User: The target is a glutathione S-transferase N-terminal domain-containing protein from Motiliproteus.

Target sequence: MKSVRRALGLGVSVLETLVPRNRKRTLKGLSLYHYPACPYCLRVRFAMHRLGVAVECRDIDRRRRWREQLEGEGGKVQVPCLRIAGGDGDVWLYESAAIVDYLQARAREEGR

Starting nanobody, numbered sequentially: EVQLVESGGGLVQAGGSLRLSCVASGIDIESYLMAWYRQPPGNERDWVATIYRSSISYADSVKGRFTVSRDNAKNTLYLQMNSLEPEDTATYYCWDDKRKIWGQGTLVTVSS

Structure prediction before any mutation:
Amino acid sequence: MKSVRRALGLGVSVLETLVPRNRKRTLKGLSLYHYPACPYCLRVRFAMHRLGVAVECRDIDRRRRWREQLEGEGGKVQVPCLRIAGGDGDVWLYESAAIVDYLQARAREEGR
Amino acid sequence: EVQLVESGGGLVQAGGSLRLSCVASGIDIESYLMAWYRQPPGNERDWVATIYRSSISYADSVKGRFTVSRDNAKNTLYLQMNSLEPEDTATYYCWDDKRKIWGQGTLVTVSS
């Protein structure tokens, strides 16, 4: 039987590889404005994980330009906010429940 | 075939009000993300407002003055514009996110 130290090392390694980044489908034309500790943003990110999808995430606390775009183009500094590629200009969608519903509809359409 | 037909544009004095309509056919506006855009003369088309489910979002430049609503029985999207300013002069378009289409637009001219 292998040592406890080796078993713990394998357990930690398995946990690190269980982050399923490579299994998610990226939904094109979408960007999520968020910060990692925001509870409503986490609701959206958990939904993305459940749906097996990913979008570009823009952390408004790490990059000043994301906060400036959200305020100037989206209309207010409030997260989560989903920026959706439109015709000539992008569409901005606030409210975590609406964002989750939109992502679910997009995942169903693009996954099939 | 999906069609969007905007109406209600015209000439109005600064400080006045105007209500735009977007009648949709071939699509159920209740089920999809709809938006208003505007294109000022000689400029690019700018996002104005989004409606999806119960979520409504506005660009900062129109917040507090413009109100989006819809009448699902008439399959019609509305934009109520109050406290109009000369900078609101533009062709206004409604947008269907699902099909990535606009209507023909309706011209609003706000005189000083």
């Amino acid at each position: 039987m292998k040592s406890v130290r080796r078993a713990l090392g394998l357990g930690v390694s398995v946990l690190e590889t269980l982050v399923p980044r490579n299994r998610k489908r990226t939904l094109k034309g979408l960007s999520l404005y968020h910060y990692p500790a925001c509870p409503y943003c986490l609701r959206v990110r958990f939904a993305m994980h459940r749906l097996g999808v990913a979008v570009e995430c823009r952390d408004i606390d790490r990059r000043r330009r994301w906060r400036e775009q959200l305020e100037g183009e989206g209309g207010k500094v409030q997260v989560p906010c989903l920026r959706i590629a439109g015709g000539d200009g992008d569409v901005w969608l606030y409210e975590s429940a609406a964002i989750v519903d939109y992502l679910q509809a997009r995942a169903r359409e693009e996954g099939r | 075939e999906v069609q969007l037909v905007e109406s209600g544009g015209g000439l109005v004095q600064a400080g006045g009000s105007l209500r735009l309509s977007c009648v949709a056919s071939g699509i159920d506006i209740e089920s999809y993300l709809m938006a208003w855009y505007r294109q000022p003369p000689g400029n690019e088309r700018d996002w104005v407002a989004t409606i999806y489910r119960s979520s409504i979002s506005y660009a900062d430049s129109v917040k507090g003055r413009f109100t989006v609503s819809r009448d699902n029985a008439k399959n019609t999207l509305y934009l109520q514009m109050n406290s109009l300013e000369p900078e609101d002069t533009a062709t206004y378009y409604c947008w269907d996110d699902k099909r990535k289409i606009w209507g023909q637009g309706t011209l609003v001219t706000v005189s000083s």

Reply: All structures and binding effects here are computed, and none has been tested experimentally.

User: The first design is L33F/S57M/K98R/K100W. Binder L33 in CDR1 rests against target V91, L93 and Y102, and S57 in CDR2 against target Y94. In CDR3, K98 forms a salt bridge with target E109, while K100 grazes target I84 and A85.

Reply: It is predicted to bind much worse, so the starting nanobody remains the baseline. No reliable binding arrangement emerges. The larger side chains may crowd the interface, but no single change can be blamed.

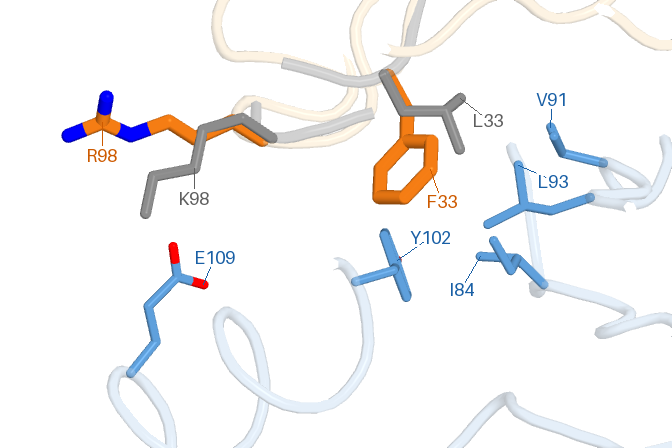
L33F and K98R overlaid on the baseline pose near target V91, L93, Y102 and E109, with old side chains gray, new ones orange and target residues blue. Only one of the repeated predictions is pictured each time, with dashes for its possible hydrogen bonds; only those that persist from model to model count as bonds in the text.

User: What about D97S? Binder D97, in CDR3, touches and hydrogen-bonds to target Y102.

Reply: This is expected to hurt badly, leaving the binder's position uncertain. Serine is shorter and uncharged, so it probably cannot replace a carboxylate as partner to the tyrosine hydroxyl.

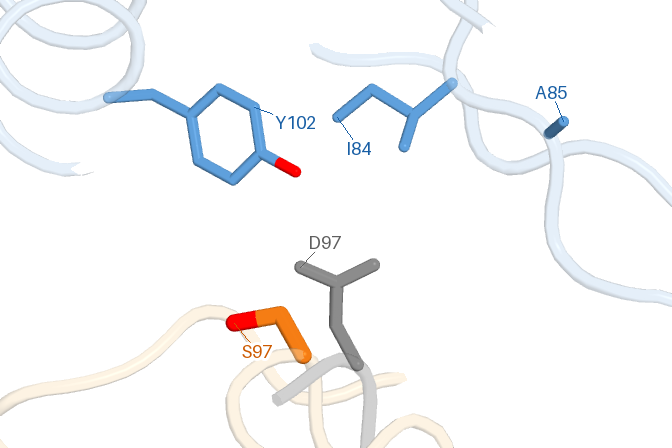
D97S beside target I84, A85 and Y102.

User: And S57N, where the binder's serine lies against target Y94?

Reply: Predicted binding is essentially unchanged, and the baseline stays. Asparagine keeps the Y94 contact and adds none, suggesting that either small polar residue fits.

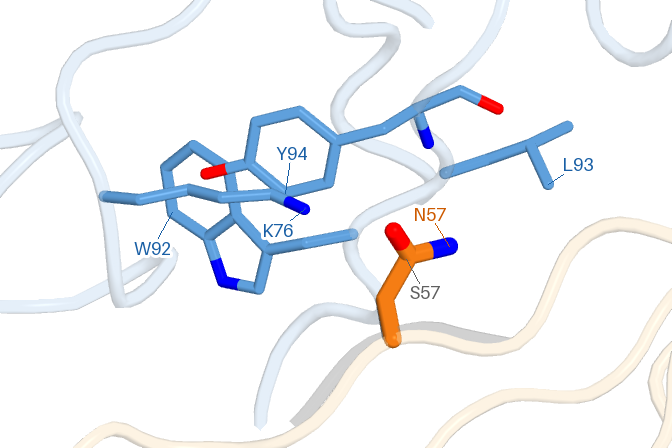
S57N near target W92, L93 and Y94.

User: Next is L33Q/Y52S/R53F/S55G. Besides L33, this changes three CDR2 residues: Y52 contacts target L93, A98, D101 and Y102; R53 pairs with target D101; and S55 touches target E95 and hydrogen-bonds to target Y94's backbone.

Reply: Together they are predicted to weaken binding sharply, with no dependable placement. Losing nonpolar surface and a salt bridge at once is a plausible cause.

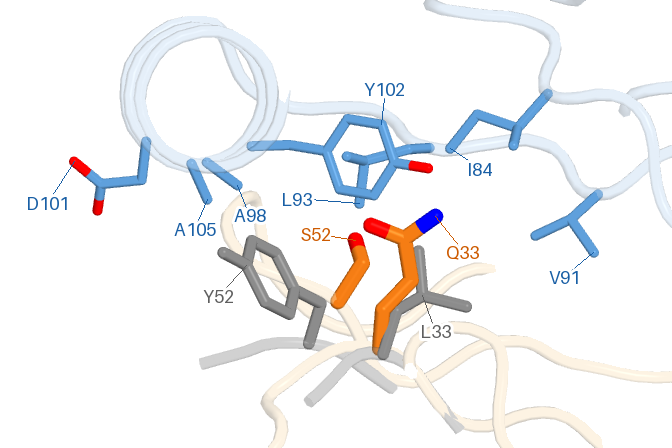
L33Q and Y52S on the baseline pose, near target V91, L93, D101 and Y102.

User: How does Y52N/S55L/D97V/K100L fare? Binder Y52 and D97 both meet target Y102, S55 lies by target Y94, and K100 is peripheral.

Reply: It is predicted to bind far worse, and its contacts are unresolved. Valine cannot make the side-chain hydrogen bond of D97, and asparagine covers less surface than Y52; either could matter.

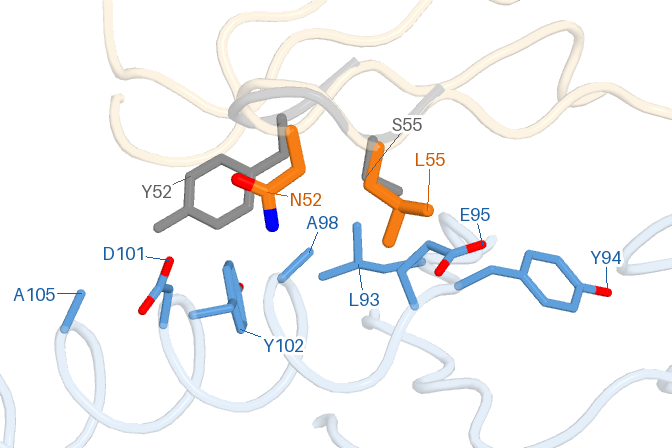
Y52N and S55L on the baseline pose, near target Y94, E95, D101 and Y102.

User: What of Y52M/S57A/Y58L? Binder Y52 reaches the target helix carrying D101, S57 meets target Y94, and Y58 in CDR2 brushes target G74 and G75.

Reply: The combination is predicted to impair binding severely, and no clear complex results. Flexible methionine may be a poor substitute for a flat ring, though the other changes could contribute.

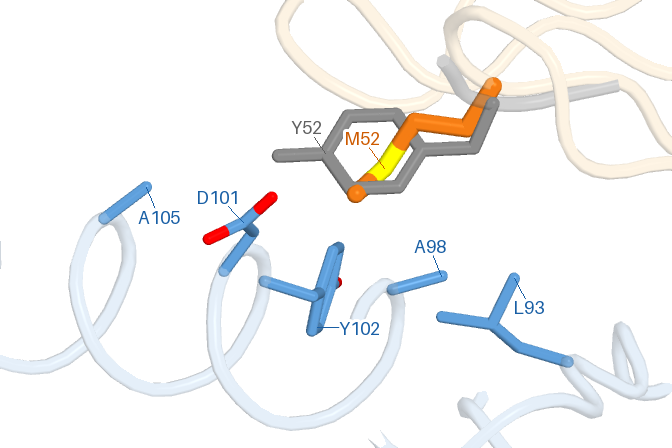
Y52M on the baseline pose, near target L93, A98, D101 and Y102.

User: Consider T50I. Binder T50, in CDR2, touches target V91 and hydrogen-bonds to target W92's backbone.

Reply: It is expected to hurt considerably, with no trustworthy fit. Isoleucine replaces the hydroxyl with a bulkier nonpolar group, which may sit poorly against the polar backbone of this target strand.

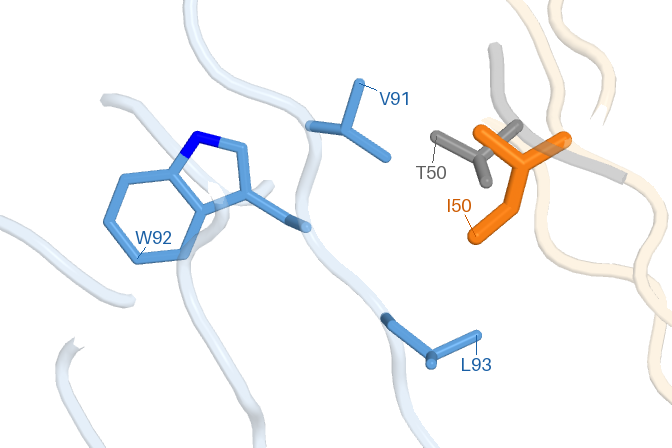
T50I beside target V91, W92 and L93.

User: And L33I/S55N/Y58R/W95L? Binder W95, in CDR3, lies against target loop residues G86 and G87; the others border target V91, Y94 and G75, respectively.

Reply: Binding is predicted to be much worse, and the arrangement is uncertain. Glycines expose flat backbone that a tryptophan ring may cover better than leucine, but that change is not isolated.

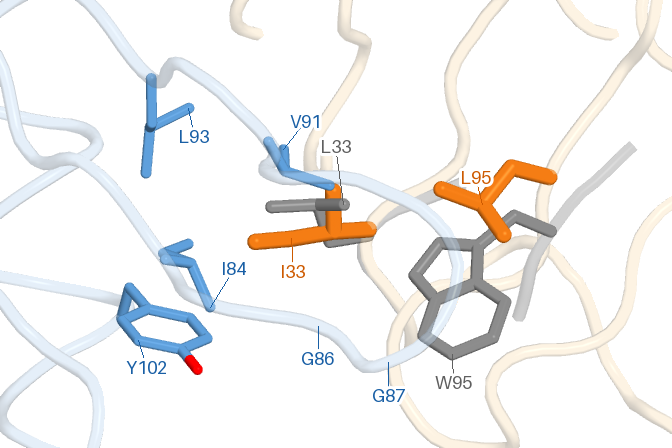
L33I and W95L near target G86, G87, V91 and L93.

User: What about S57L/W95H/K100L, at the binder's contacts with target Y94, the glycine pair and A85?

Reply: This is predicted to weaken binding greatly, without a settled pose. Histidine is aromatic but smaller and more polar than tryptophan, so it may cover the loop poorly. The two leucines could also be responsible.

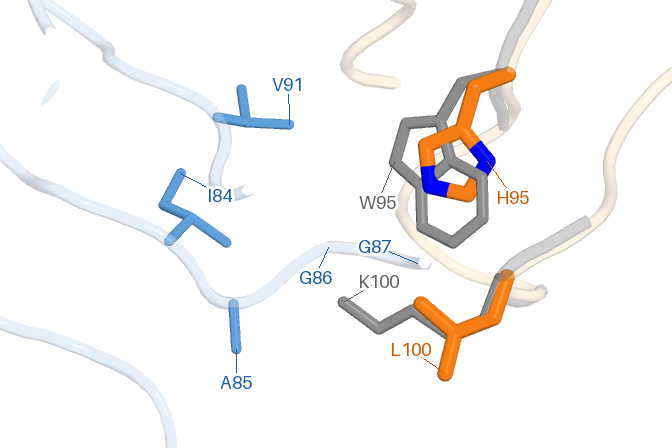
W95H and K100L on the baseline pose, near target A85, G86 and G87.

User: Next comes L33R/S55N/Y58F. Binder L33 faces target V91, L93 and Y102, S55 bonds to the target backbone, and Y58 makes only glancing contact.

Reply: It is expected to hurt substantially, and no credible complex forms. A long, charged arginine in a largely nonpolar patch is a likely, though unproven, cause.

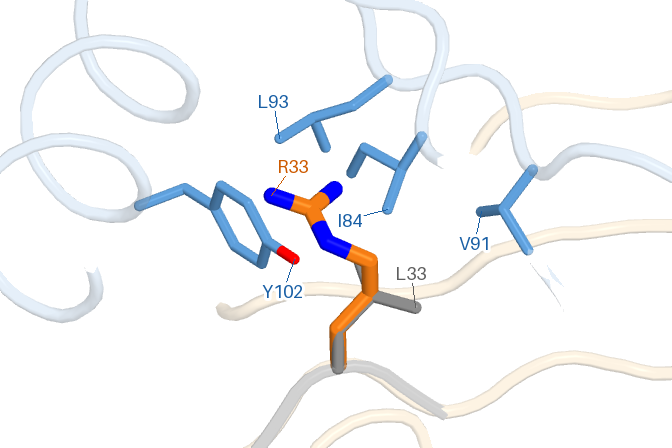
L33R on the baseline pose, near target V91, L93 and Y102.

User: What does D97E do to the binder's hydrogen bond with target Y102?

Reply: The design is predicted to bind better and becomes the baseline. Glutamate keeps that bond and also reaches target I84, so its extra carbon probably adds contact while preserving the carboxylate. Binder L33 loses touch with target L93, and T50 loses its bond to target W92, so that bond appears dispensable.

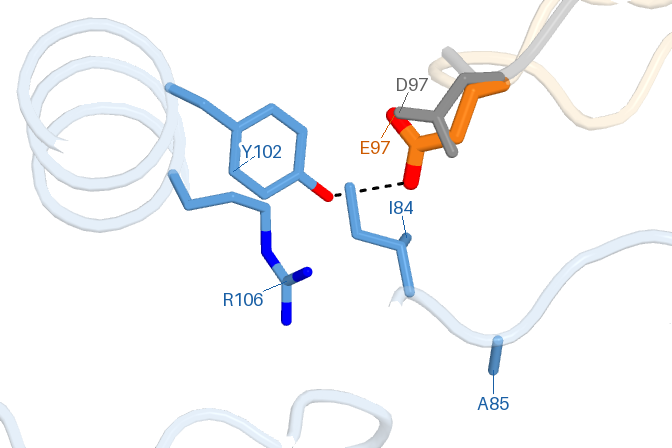
D97E near target I84, Y102 and R106.

User: On that baseline, what about Y52K/R53A/S54K/Y58I? Binder Y52 and R53 meet target D101, S54 in CDR2 skims target E95, and Y58 skims target G74 and G75.

Reply: It is predicted to impair binding heavily, leaving the contacts unknown. Lysines could in principle pair with those acidic residues, but apparently do not compensate for the ring and arginine removed.

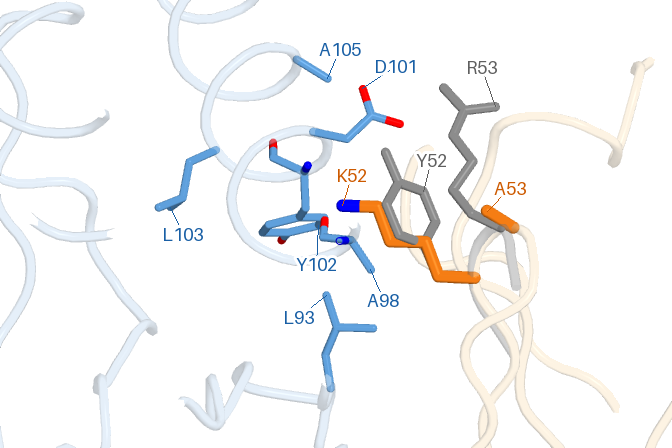
Y52K and R53A on the baseline pose, near target L93, D101 and Y102.

User: And K100R? Binder K100 has no persistent target contact in this baseline.

Reply: It is expected to make little difference, so the baseline stands. Arginine hydrogen-bonds to the backbone of target A85 and G86, but such bonds may merely replace those with water.

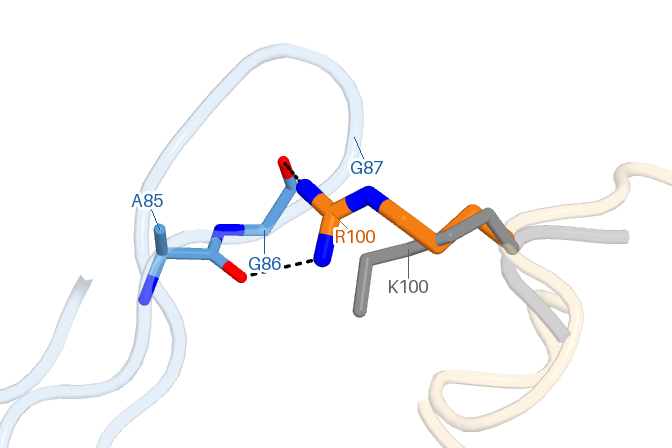
K100R beside target A85, G86 and G87.

User: How about Y52N/R53N/S54R, at the binder residues facing target Y102, D101 and E95?

Reply: It is predicted to bind far worse, with no reliable placement. The asparagines offer neither a ring nor a charge, and an arginine one position along seems unable to make up for them.

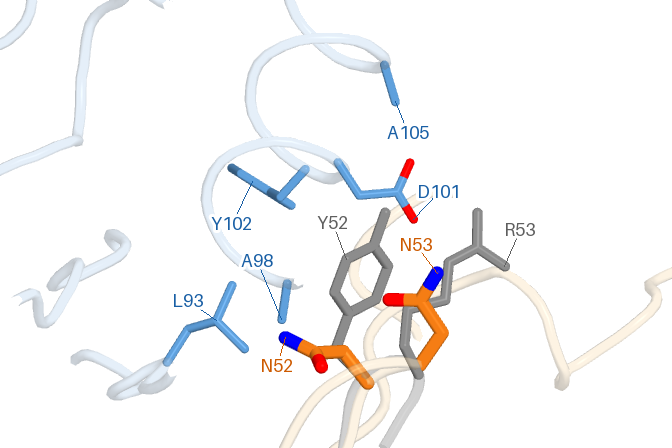
Y52N and R53N on the baseline pose, near target A98, D101 and Y102.

User: Now Y32R/S55A/K98R. Binder Y32, in CDR1, has no lasting target contact, S55 bonds to target Y94's backbone, and K98 pairs with target E109.

Reply: This is predicted to strengthen binding and becomes the baseline. Binder A55 gives up the hydrogen bond and rests against target E95, while R98 keeps the salt bridge and lies more closely along E109. R32 makes no steady contact, and L33 loses target V91. The closer fits at 55 and 98 may explain the gain, but their contributions cannot be separated.

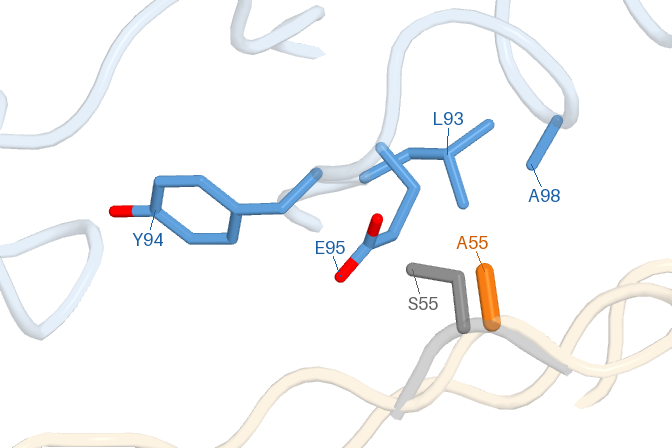
S55A near target L93, Y94, E95 and A98.

User: What about L33E, now that binder L33 touches only target Y102?

Reply: It is expected to hurt greatly, and the pose becomes uncertain. Despite leucine's reduced contact, its surroundings remain largely nonpolar, and burying a carboxylate there is probably costly.

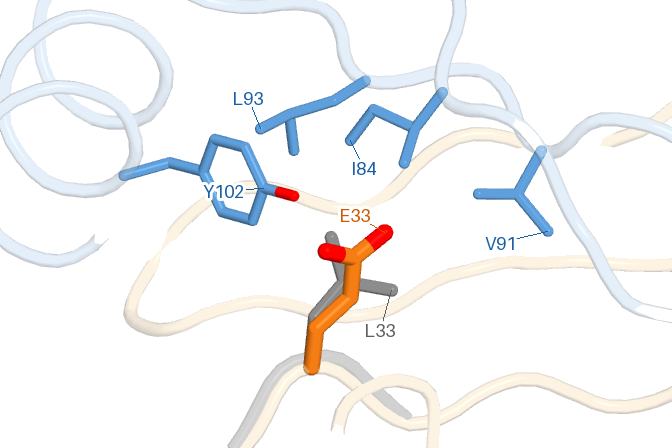
L33E on the baseline pose, near target I84, V91, L93 and Y102.

User: And L33S/Y52T/R53G/W95Y? Binder L33 touches target Y102. Y52 contacts target L93 and Y102 and now hydrogen-bonds to D101, which R53 also engages. W95 covers target G86, G87 and V91.

Reply: The set is predicted to weaken binding drastically, with no convincing fit. Every side chain shrinks, probably removing too much contact surface along with the salt bridge.

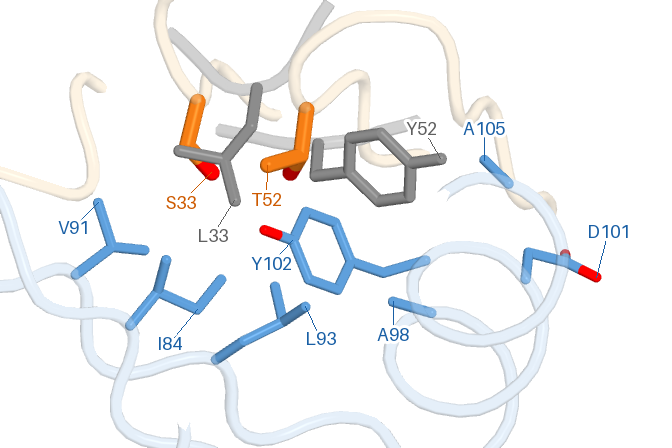
Y52T and L33S near target V91, L93, D101 and Y102.

User: What about M34I/E97D/R99T/K100R? Binder M34 in CDR1 and R99 in CDR3 lack steady target contacts. E97 touches target I84 and bonds to Y102, and K100 grazes target A85.

Reply: It is predicted to improve binding and becomes the baseline. Binder D97 keeps the Y102 bond but loses I84, and R100 bonds to the backbone of target A85 and G86. I34 and T99 make no steady contact. Binder framework residue Y37 gains a bond to target G87's backbone and contact with D88, while W95 loses target V91.

A better fit around this target loop may help. However, K100R alone was neutral and glutamate was earlier favored at 97, so the contacts do not fully explain the result.

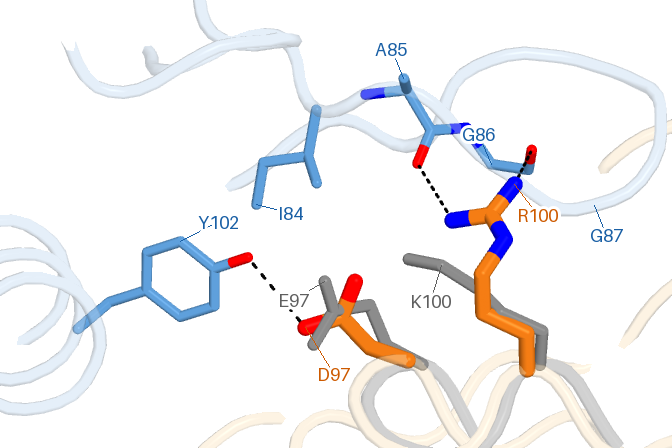
E97D and K100R near target I84, A85, G86 and Y102.

User: Which design is best overall, and what does this target want?

Reply: The best carries Y32R/M34I/S55A/K98R/R99T/K100R and is predicted to bind far better than the start, though its modeled interface is only moderately certain.

Final sequence: EVQLVESGGGLVQAGGSLRLSCVASGIDIESRLIAWYRQPPGNERDWVATIYRSAISYADSVKGRFTVSRDNAKNTLYLQMNSLEPEDTATYYCWDDRTRIWGQGTLVTVSS

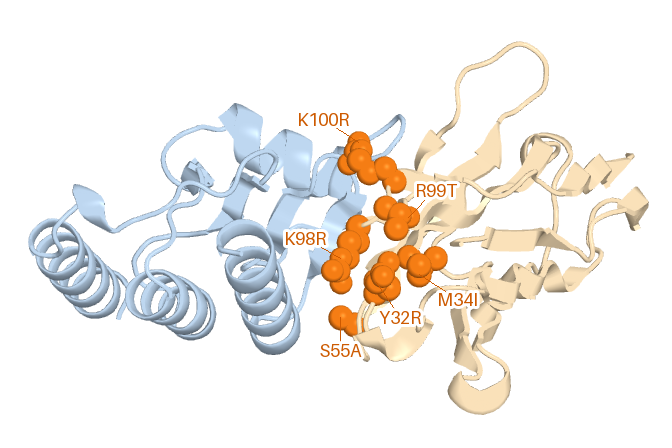
The final complex, with the target pale blue, the binder pale orange and changed side chains as orange spheres.

The predictions favor surrounding target Y102 with binder leucine 33, tyrosine 52 and an acidic residue at 97. They favor arginines at binder 53 and 98, opposite target D101 and E109, and tryptophan at 95 over target G86 and G87. Evidence for 52, 53, 95 and 98 comes from modeled contacts and combined changes only.

The binder framework also contributes, though it was never varied: Y37, R45 and W102 hold the target's G87–G89 loop, W47 meets target V91 and W92, and K63 meets target G75. Small residues appear to suit binder 55 and 57, and arginine is accommodated at 100.

The clearest things to avoid, each predicted to hurt badly on its own, are glutamate at binder 33, isoleucine in place of threonine 50, and serine in place of the carboxylate at 97.